The target is an ArsR-type helix-turn-helix domain protein from Alphaproteobacteria. Its site is a largely hydrophobic surface of helices and neighbouring loops, bordered by charged side chains, and the binder is a 120-residue nanobody.

Target sequence: MDNITAIAALAALAQSTRLETFRLLVRHEPDGVPAGELARLLDVPQNTMSAHLATLSRAGLVTSERQSRSIIYRADLTACET

Starting nanobody: EVQLVESGGGLVQPGGSLRLSCAASGFPLSIIFAAWFRQAPGKEREFVAESFMGQPPRYGASVVGRFTMSRDDSKNTVYLQMNSLRAEDTAVYYCAALLGFYSGGRGGYWGQGTLVTVSS

Folding the sequences together gives this model.
Amino acid sequence: MDNITAIAALAALAQSTRLETFRLLVRHEPDGVPAGELARLLDVPQNTMSAHLATLSRAGLVTSERQSRSIIYRADLTACET
Amino acid sequence: EVQLVESGGGLVQPGGSLRLSCAASGFPLSIIFAAWFRQAPGKEREFVAESFMGQPPRYGASVVGRFTMSRDDSKNTVYLQMNSLRAEDTAVYYCAALLGFYSGGRGGYWGQGTLVTVSS
């Protein structure tokens, strides 16, 4: 369905930690933020943060990149694929 | 076709003001999230402001207190009011947004930018 991605994005942002994560990542463009730093800044356990990041990633709102021993997350404000 | 179009840039004196607009056209249902970024020549893109629907806007440290973001949902447009402008505010200003439902499978869009020049 054409609008499943948009609905998933709305659902993913309908939780306070996920919304704050997304807003924080936007604020840190283009550098992004390590997953551990996000957990620290938002004062949530790492495994909770990882679950939220997975939800945001499935909705297409964030991307990740391994940088040395860290995974760096960035907001995805563009639908540049095809 | 869905587009974001920035306007309102130009040449302004230090201490002056400008209002930028970012209008969504095509089939937008609503602007859920919008952000302004800027990029000066030879610099990385810098966060300026963002607004999530139903929440107060948030600002970058370099512009807080001088810039105000607002929206007019009847026109699917967001604004950036820039007051007390300084030479270091000279940049191309970009709007990005997450638009509502039925965006052809895309959640986010970027405009092409509008140039703001503050001559000191």
């Amino acid at each position: 369905m054409d609008n499943i991605t948009a609905i998933a994005a709305l659902a993913a942002l309908a939780q306070s930690t996920r919304l704050e994560t997304f807003r924080l990542l936007v604020r840190h463009e283009p550098d992004g933020v390590p997953a551990g730093e996000l957990a620290r800044l938002l004062d949530v356990p790492q495994n909770t943060m990882s679950a939220h990041l997975a939800t945001l990633s499935r909705a297409g709102l964030v991307t990740s990149e391994r940088q040395s021993r860290s995974i760096i997350y960035r907001a995805d404000l563009t639908a540049c694929e095809t | 076709e869905v587009q974001l179009v920035e306007s309102g840039g130009g040449l302004v004196q230090p201490g002056g003001s400008l209002r930028l607009s970012c209008a969504a056209s095509g089939f937008p249902l609503s602007i859920i999230f919008a952000a302004w970024f800027r990029q000066a020549p030879g610099k990385e893109r810098e966060f300026v402001a963002e607004s999530f629907m139903g929440q107060p806007p948030r600002y970058g440290a370099s512009v807080v207190g001088r810039f105000t973001m607002s929206r007019d949902d009847s026109k699917n447009t967001v604004y950036l009011q820039m007051n007390s402008l300084r030479a270091e505010d000279t940049a191309v200003y970009y709007c990005a947004a997450l638009l509502g439902f039925y965006s052809g499978g895309r959640g986010g869009y970027w405009g092409q930018g509008t140039l703001v020049t503050v001559s000191s």

Every structure and binding outcome here is a prediction, with no experimental measurement behind it. Numbering runs sequentially along each chain rather than by an antibody scheme. Swaps are made in the template, the best binder so far.

## Design 1

Introduced into the binder, R58K and Y109I give about the same predicted affinity, so the template stays. Lys58 gives up arginine's salt bridge to target Glu20 and lies against target Arg27, while Ile109 makes no lasting contact. New salt bridges elsewhere may compensate.

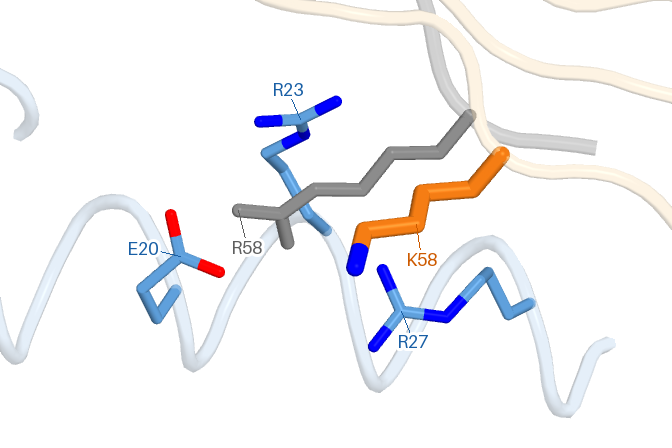
R58K, with the old side chain gray, the new one orange, and target Glu20, Arg23 and Arg27 blue. In every panel, a dashed line is a polar contact in that particular model; some don't hold up in repeat predictions, and the text doesn't count them.

## Design 2

Following G105S and R106Y, predicted binding is enhanced, and both enter the template. Arg106 rested against target Ala79; Tyr106 nestles among target Ile4, Ala6, Ala9 and Leu61 and hydrogen-bonds to the Ala59 backbone. A ring with a polar tip plausibly suits this hydrophobic patch. Ser105 only grazes the target, though its share cannot be separated.

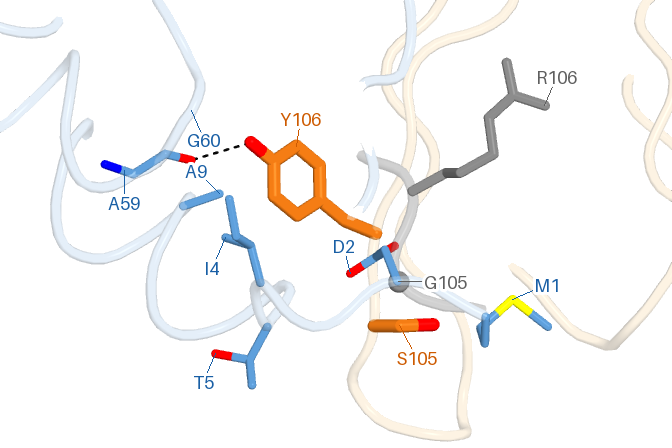
R106Y and G105S beside target Ile4, Thr5, Ala9, Ala59 and Gly60.

## Design 3

The E50M, R58E and G100A variant is predicted to bind more strongly and becomes the template. Arg58 bridged to target Glu20 but sat near the like-charged Arg23; Glu58 pairs with both Arg23 and Arg27. Met50 surrenders glutamate's bridge to target Arg23 but adds nonpolar contact with Val26, and Ala100 remains peripheral. Better charge matching probably contributes.

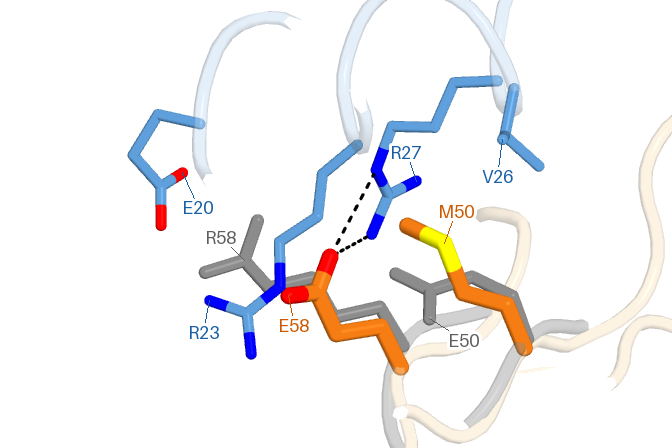
R58E and E50M with target Glu20, Arg23, Val26 and Arg27.

## Design 4

With F52L, M53I and Y59K, modelled binding persists essentially unchanged, and the swaps are not kept. Leu52 holds target Leu19 but no longer reaches Leu13 or Phe22, apparently a tolerable loss. Ile53 stays off the target, and Lys59 preserves a backbone hydrogen bond to target Arg27.

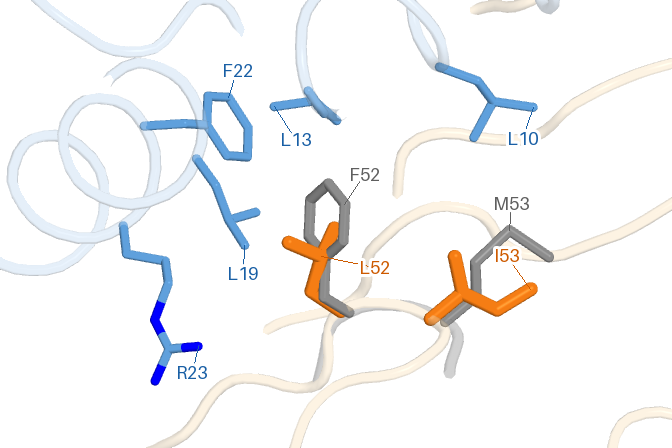
F52L and M53I near target Leu10, Leu13, Leu19 and Phe22.

## Design 5

Together, E58D, S105E and G107F severely compromise predicted affinity. The shorter Asp58 bridges to target Arg27 alone, Glu105 meets target Asn3, and Phe107 finds no steady partner. The pose shifts and binder Phe33 and Phe52 lose hydrophobic contacts, so the damage is hard to assign.

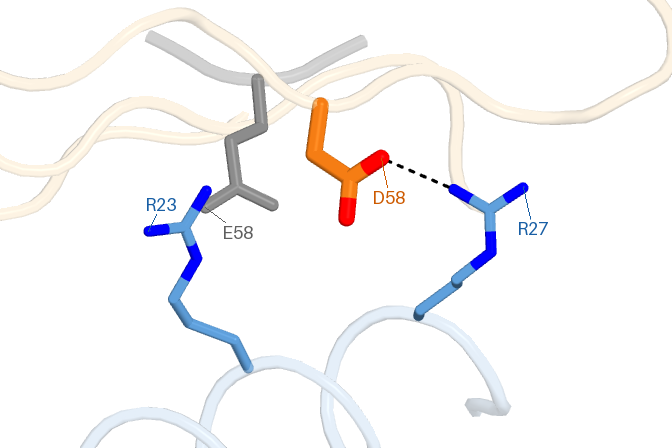
E58D with target Arg23 and Arg27.

## Design 6

Following F33G, F52N and G104Y, predicted binding is greatly reduced. In the template, Phe33 covers target Phe22, Val26 and Leu77, Phe52 covers target Leu13, Leu19 and Phe22, and Gly104 bonds to the target's Ala6 backbone. The variant cannot be placed reliably, so the loss of both rings is only a likely explanation.

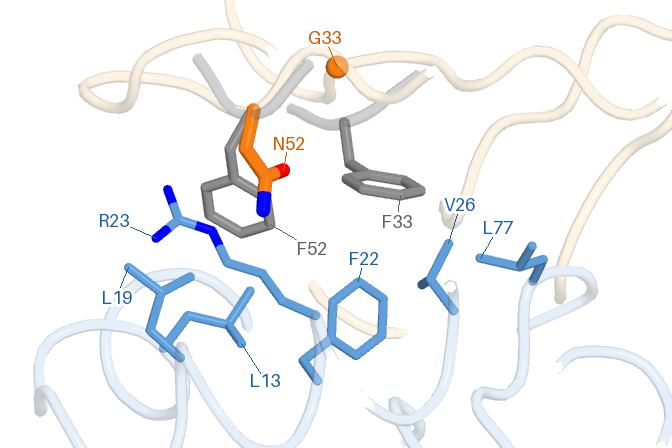
F52N and F33G laid onto the template's pose, with target Leu13, Leu19, Phe22, Val26 and Leu77.

## Design 7

The Y106H and Y109F variant is a far weaker predicted binder than the template. His106 loses target Ile4 and Leu61 and trades the hydrogen bonds to Ala59 and Gly60 for one to Thr5, perhaps for lack of reach. Phe109 also loses a backbone bond to target Leu77.

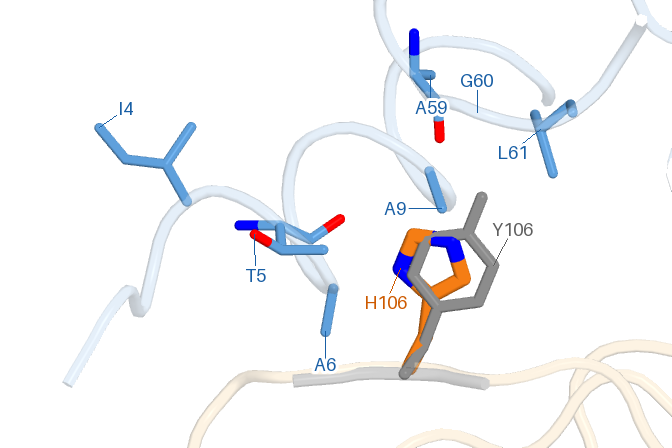
Y106H among target Ile4, Thr5, Ala59, Gly60 and Leu61.

## Design 8

With I32V and G108Y, computed binding deteriorates sharply. Val32 still meets target Leu10. Tyr108 leans on target Leu77, and its backbone bond moves from Ala79 to Cys80, while binder Phe33 and Leu98 lose their hold on that leucine. The added ring may displace better contacts than it makes.

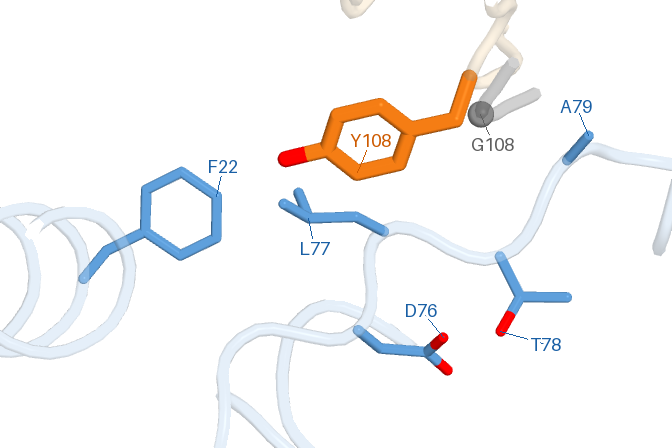
G108Y beside target Asp76, Leu77, Thr78 and Ala79.

## Design 9

Introduced together, M50E and Q55N lower the predicted affinity. Glu50 regains its salt bridge to target Arg23 but leaves Val26, and the shorter Asn55 loses glutamine's hydrogen bond to that arginine. The extra bridge seems not to cover these losses.

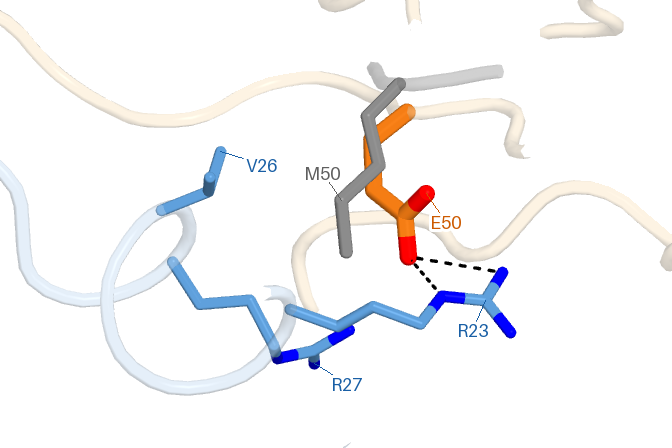
M50E with target Arg23, Val26 and Arg27.

## Design 10

Following F101Y, G104L and Y109W, modelled binding is reduced. Neither ring at binder position 101 engages steadily, while Leu104 and Trp109 lose backbone bonds to target Ala6 and Leu77, respectively. Bulkier side chains may keep the CDR3 loop from lying close to the target.

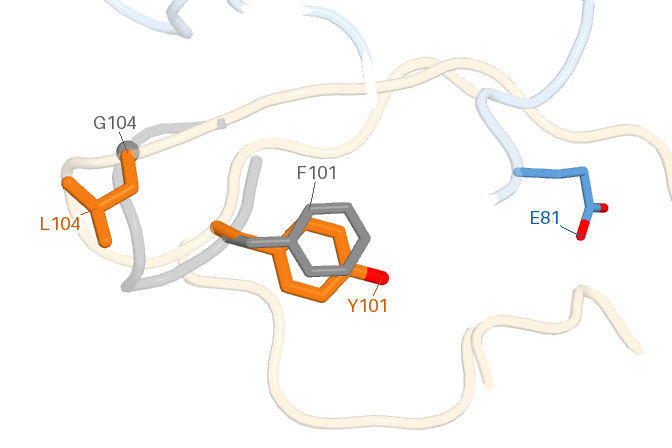
G104L and F101Y, shown with target Glu81.

## Design 11

The A35V, S105T and Y106R variant is predicted to bind far more weakly. Val35 gains firmer contact with target Val26, and Thr105 has no steady partner. Arg106 retains only target Thr5 and Ala6, without tyrosine's hydrogen bonds, which looks like the main cost.

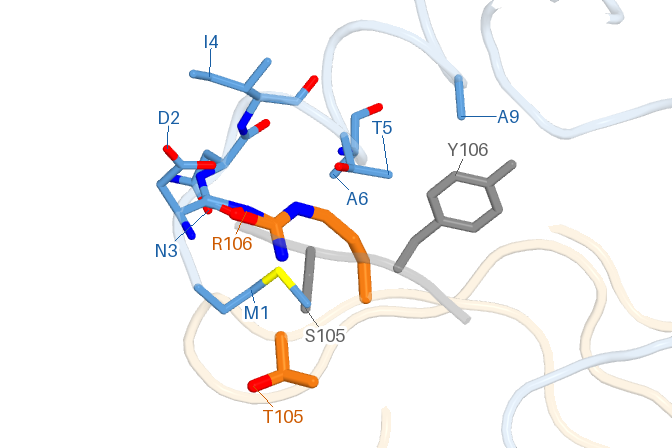
Y106R and S105T near target Ile4, Thr5, Ala6 and Ala9.

## Design 12

With S105N and Y106W, predicted binding falls steeply. Asn105 meets target Asn3. Trp106 spreads over more of the target than tyrosine did and bonds to the target's Ile4 backbone, but loses the bonds to Ala59 and Gly60. Broader coverage apparently cannot replace a well-placed hydroxyl.

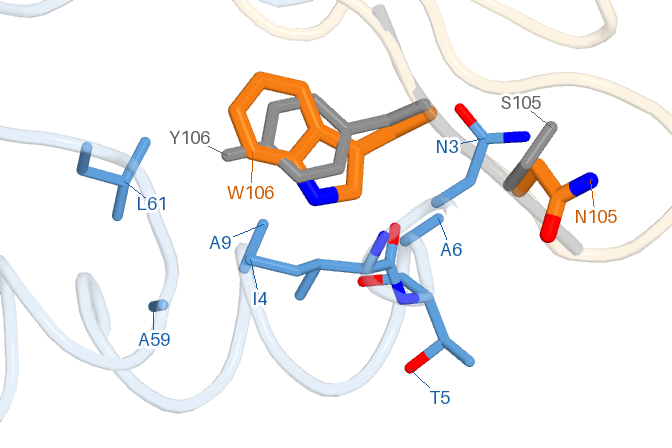
Y106W and S105N with target Asn3, Ile4, Ala9, Ala59 and Leu61.

## Design 13

Placed in the template, F101Y and Y106A give a much poorer computed affinity. Tyr101 remains unengaged. Ala106 stays by target Ile4 and Ala6, but loses Ala9, Leu61 and the bonds to Ala59 and Gly60; a methyl group presumably leaves this patch underfilled.

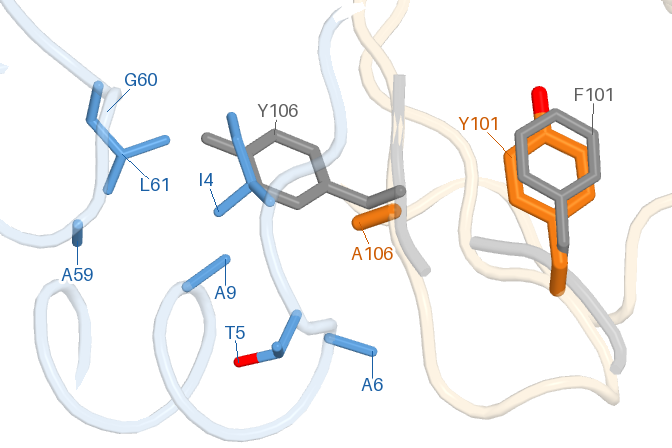
Y106A and F101Y with target Ile4, Ala6, Ala9 and Leu61.

## Design 14

Following F33N and E58D, expected binding is greatly reduced. The small, polar Asn33 abandons target Phe22, Val26 and Leu77, and CDR3 loses backbone bonds. Asp58 again reaches only one target arginine, this time Arg23. Either swap could be responsible.

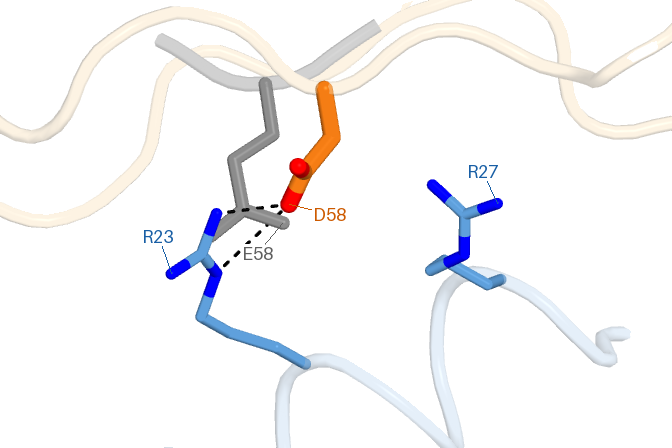
E58D beside target Arg23 and Arg27.

## Design 15

The F33M, F101L and G108L variant is a much weaker predicted binder. No dependable pose emerges, so there are no new contacts to explain it. The swaps remove the ring that covered target Phe22, Val26 and Leu77 and add bulk where binder Gly108 bonded to target Ala79; both changes are suspect.

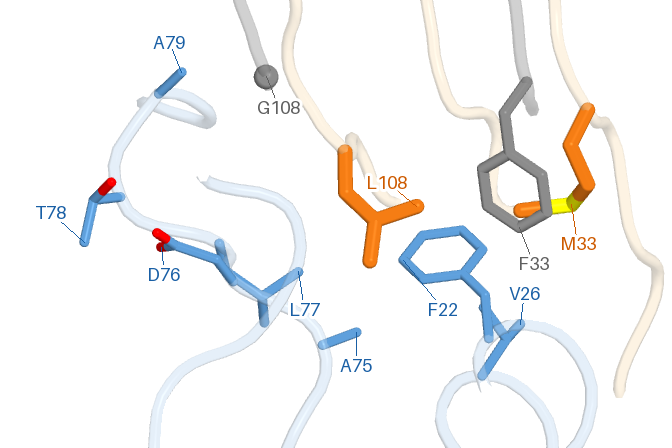
G108L and F33M with target Phe22, Val26, Leu77 and Ala79.

## Design 16

With M50E and F52T, modelled binding deteriorates. Glu50 again exchanges target Val26 for a bridge to Arg23, and Thr52 only brushes the hydrophobic target surface that phenylalanine covered. Lost nonpolar contact is the probable cause.

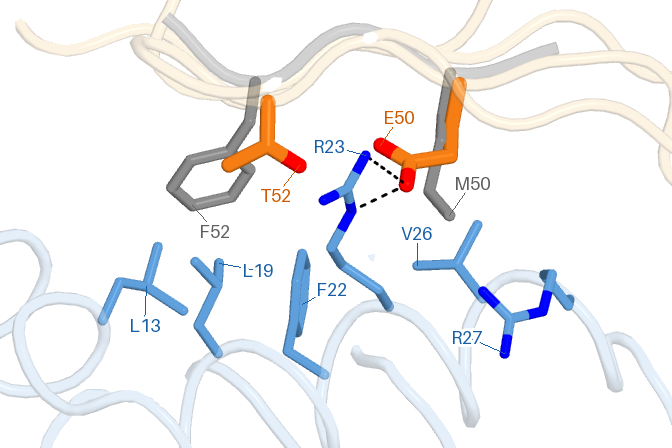
F52T and M50E near target Leu13, Leu19, Phe22, Arg23 and Val26.

## Design 17

Introduced into the binder, M53L and Q55E improve predicted affinity, and both join the template. Glu55 turns a hydrogen bond with target Arg23 into a salt bridge, adding charge at the same side-chain length. That is the likelier source of the gain, though Leu53 now lightly touches target Leu10.

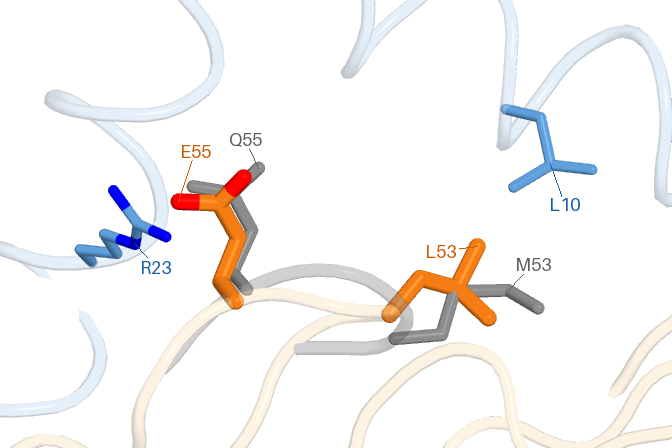
Q55E and M53L with target Leu10 and Arg23.

## Design 18

Following Y59F and Y106H, predicted binding drops far below the new template's. Phe59 loses the backbone bond to target Arg27. His106 contacts just target Thr5 and Ala9, again missing Ala59 and Gly60, which supports the idea that histidine is too short.

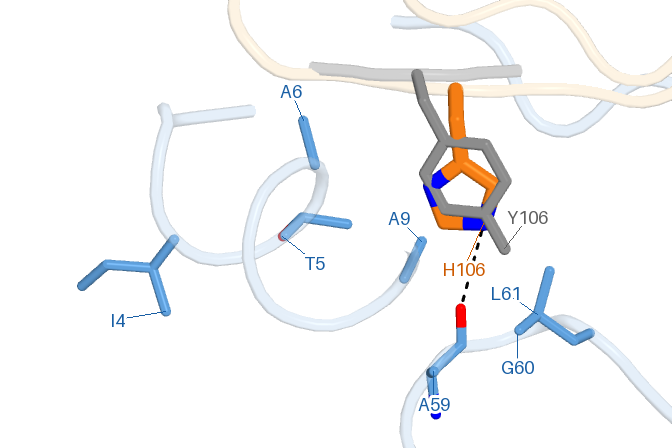
Y106H with target Thr5, Ala9, Ala59 and Gly60.

## Design 19

The M50E and Y106R variant is computed to be a far weaker binder. Glu50 bridges to target Arg23 but loses Val26. Here Arg106 does bond to the target's Ala59 and Gly60 backbone, yet misses Ala9 and Leu61. Earlier designs that introduced M50E suffered less, suggesting that tyrosine's ring matters as well as its hydrogen bonds.

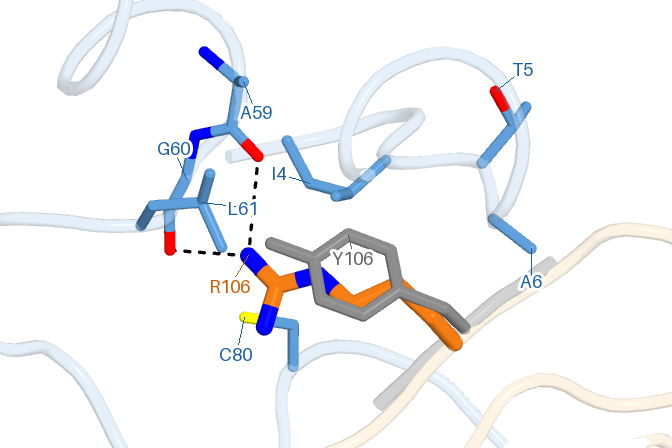
Y106R among target Ile4, Ala6, Ala59, Gly60 and Leu61.

## What the target wants

The best is design 17, carrying E50M, M53L, Q55E, R58E, G100A, G105S and R106Y. It is predicted to bind far better than the starting nanobody, with moderate confidence in the modelled interface.

Final sequence: EVQLVESGGGLVQPGGSLRLSCAASGFPLSIIFAAWFRQAPGKEREFVAMSFLGEPPEYGASVVGRFTMSRDDSKNTVYLQMNSLRAEDTAVYYCAALLAFYSGSYGGYWGQGTLVTVSS

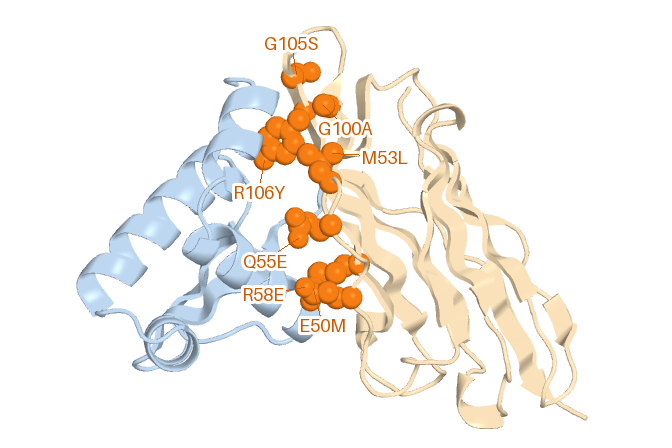
The whole final complex, with the target pale blue, the binder pale orange and side chains that differ from the start as orange spheres.

The predictions favor tyrosine at binder position 106, where it both covers target Ile4, Ala6, Ala9 and Leu61 and bonds to the Ala59 and Gly60 backbone. No replacement tried does both. They also favor hydrophobic side chains over the target's Leu19, Phe22, Val26 and Leu77: phenylalanine at binder position 33, methionine at 50, and phenylalanine or perhaps leucine at 52, supported by the unchanged framework residues Phe37, Phe47 and Trp110. Target Arg23 and Arg27 are best met by glutamates at binder positions 55 and 58.

Because the swaps came in groups, these individual preferences are inferences. On that footing, the predictions argue against polar residues at binder positions 33, 50 and 52, shorter side chains at 55 and 58, and bulk in place of Gly104 or Gly108, where the CDR3 backbone bonds directly to the target's.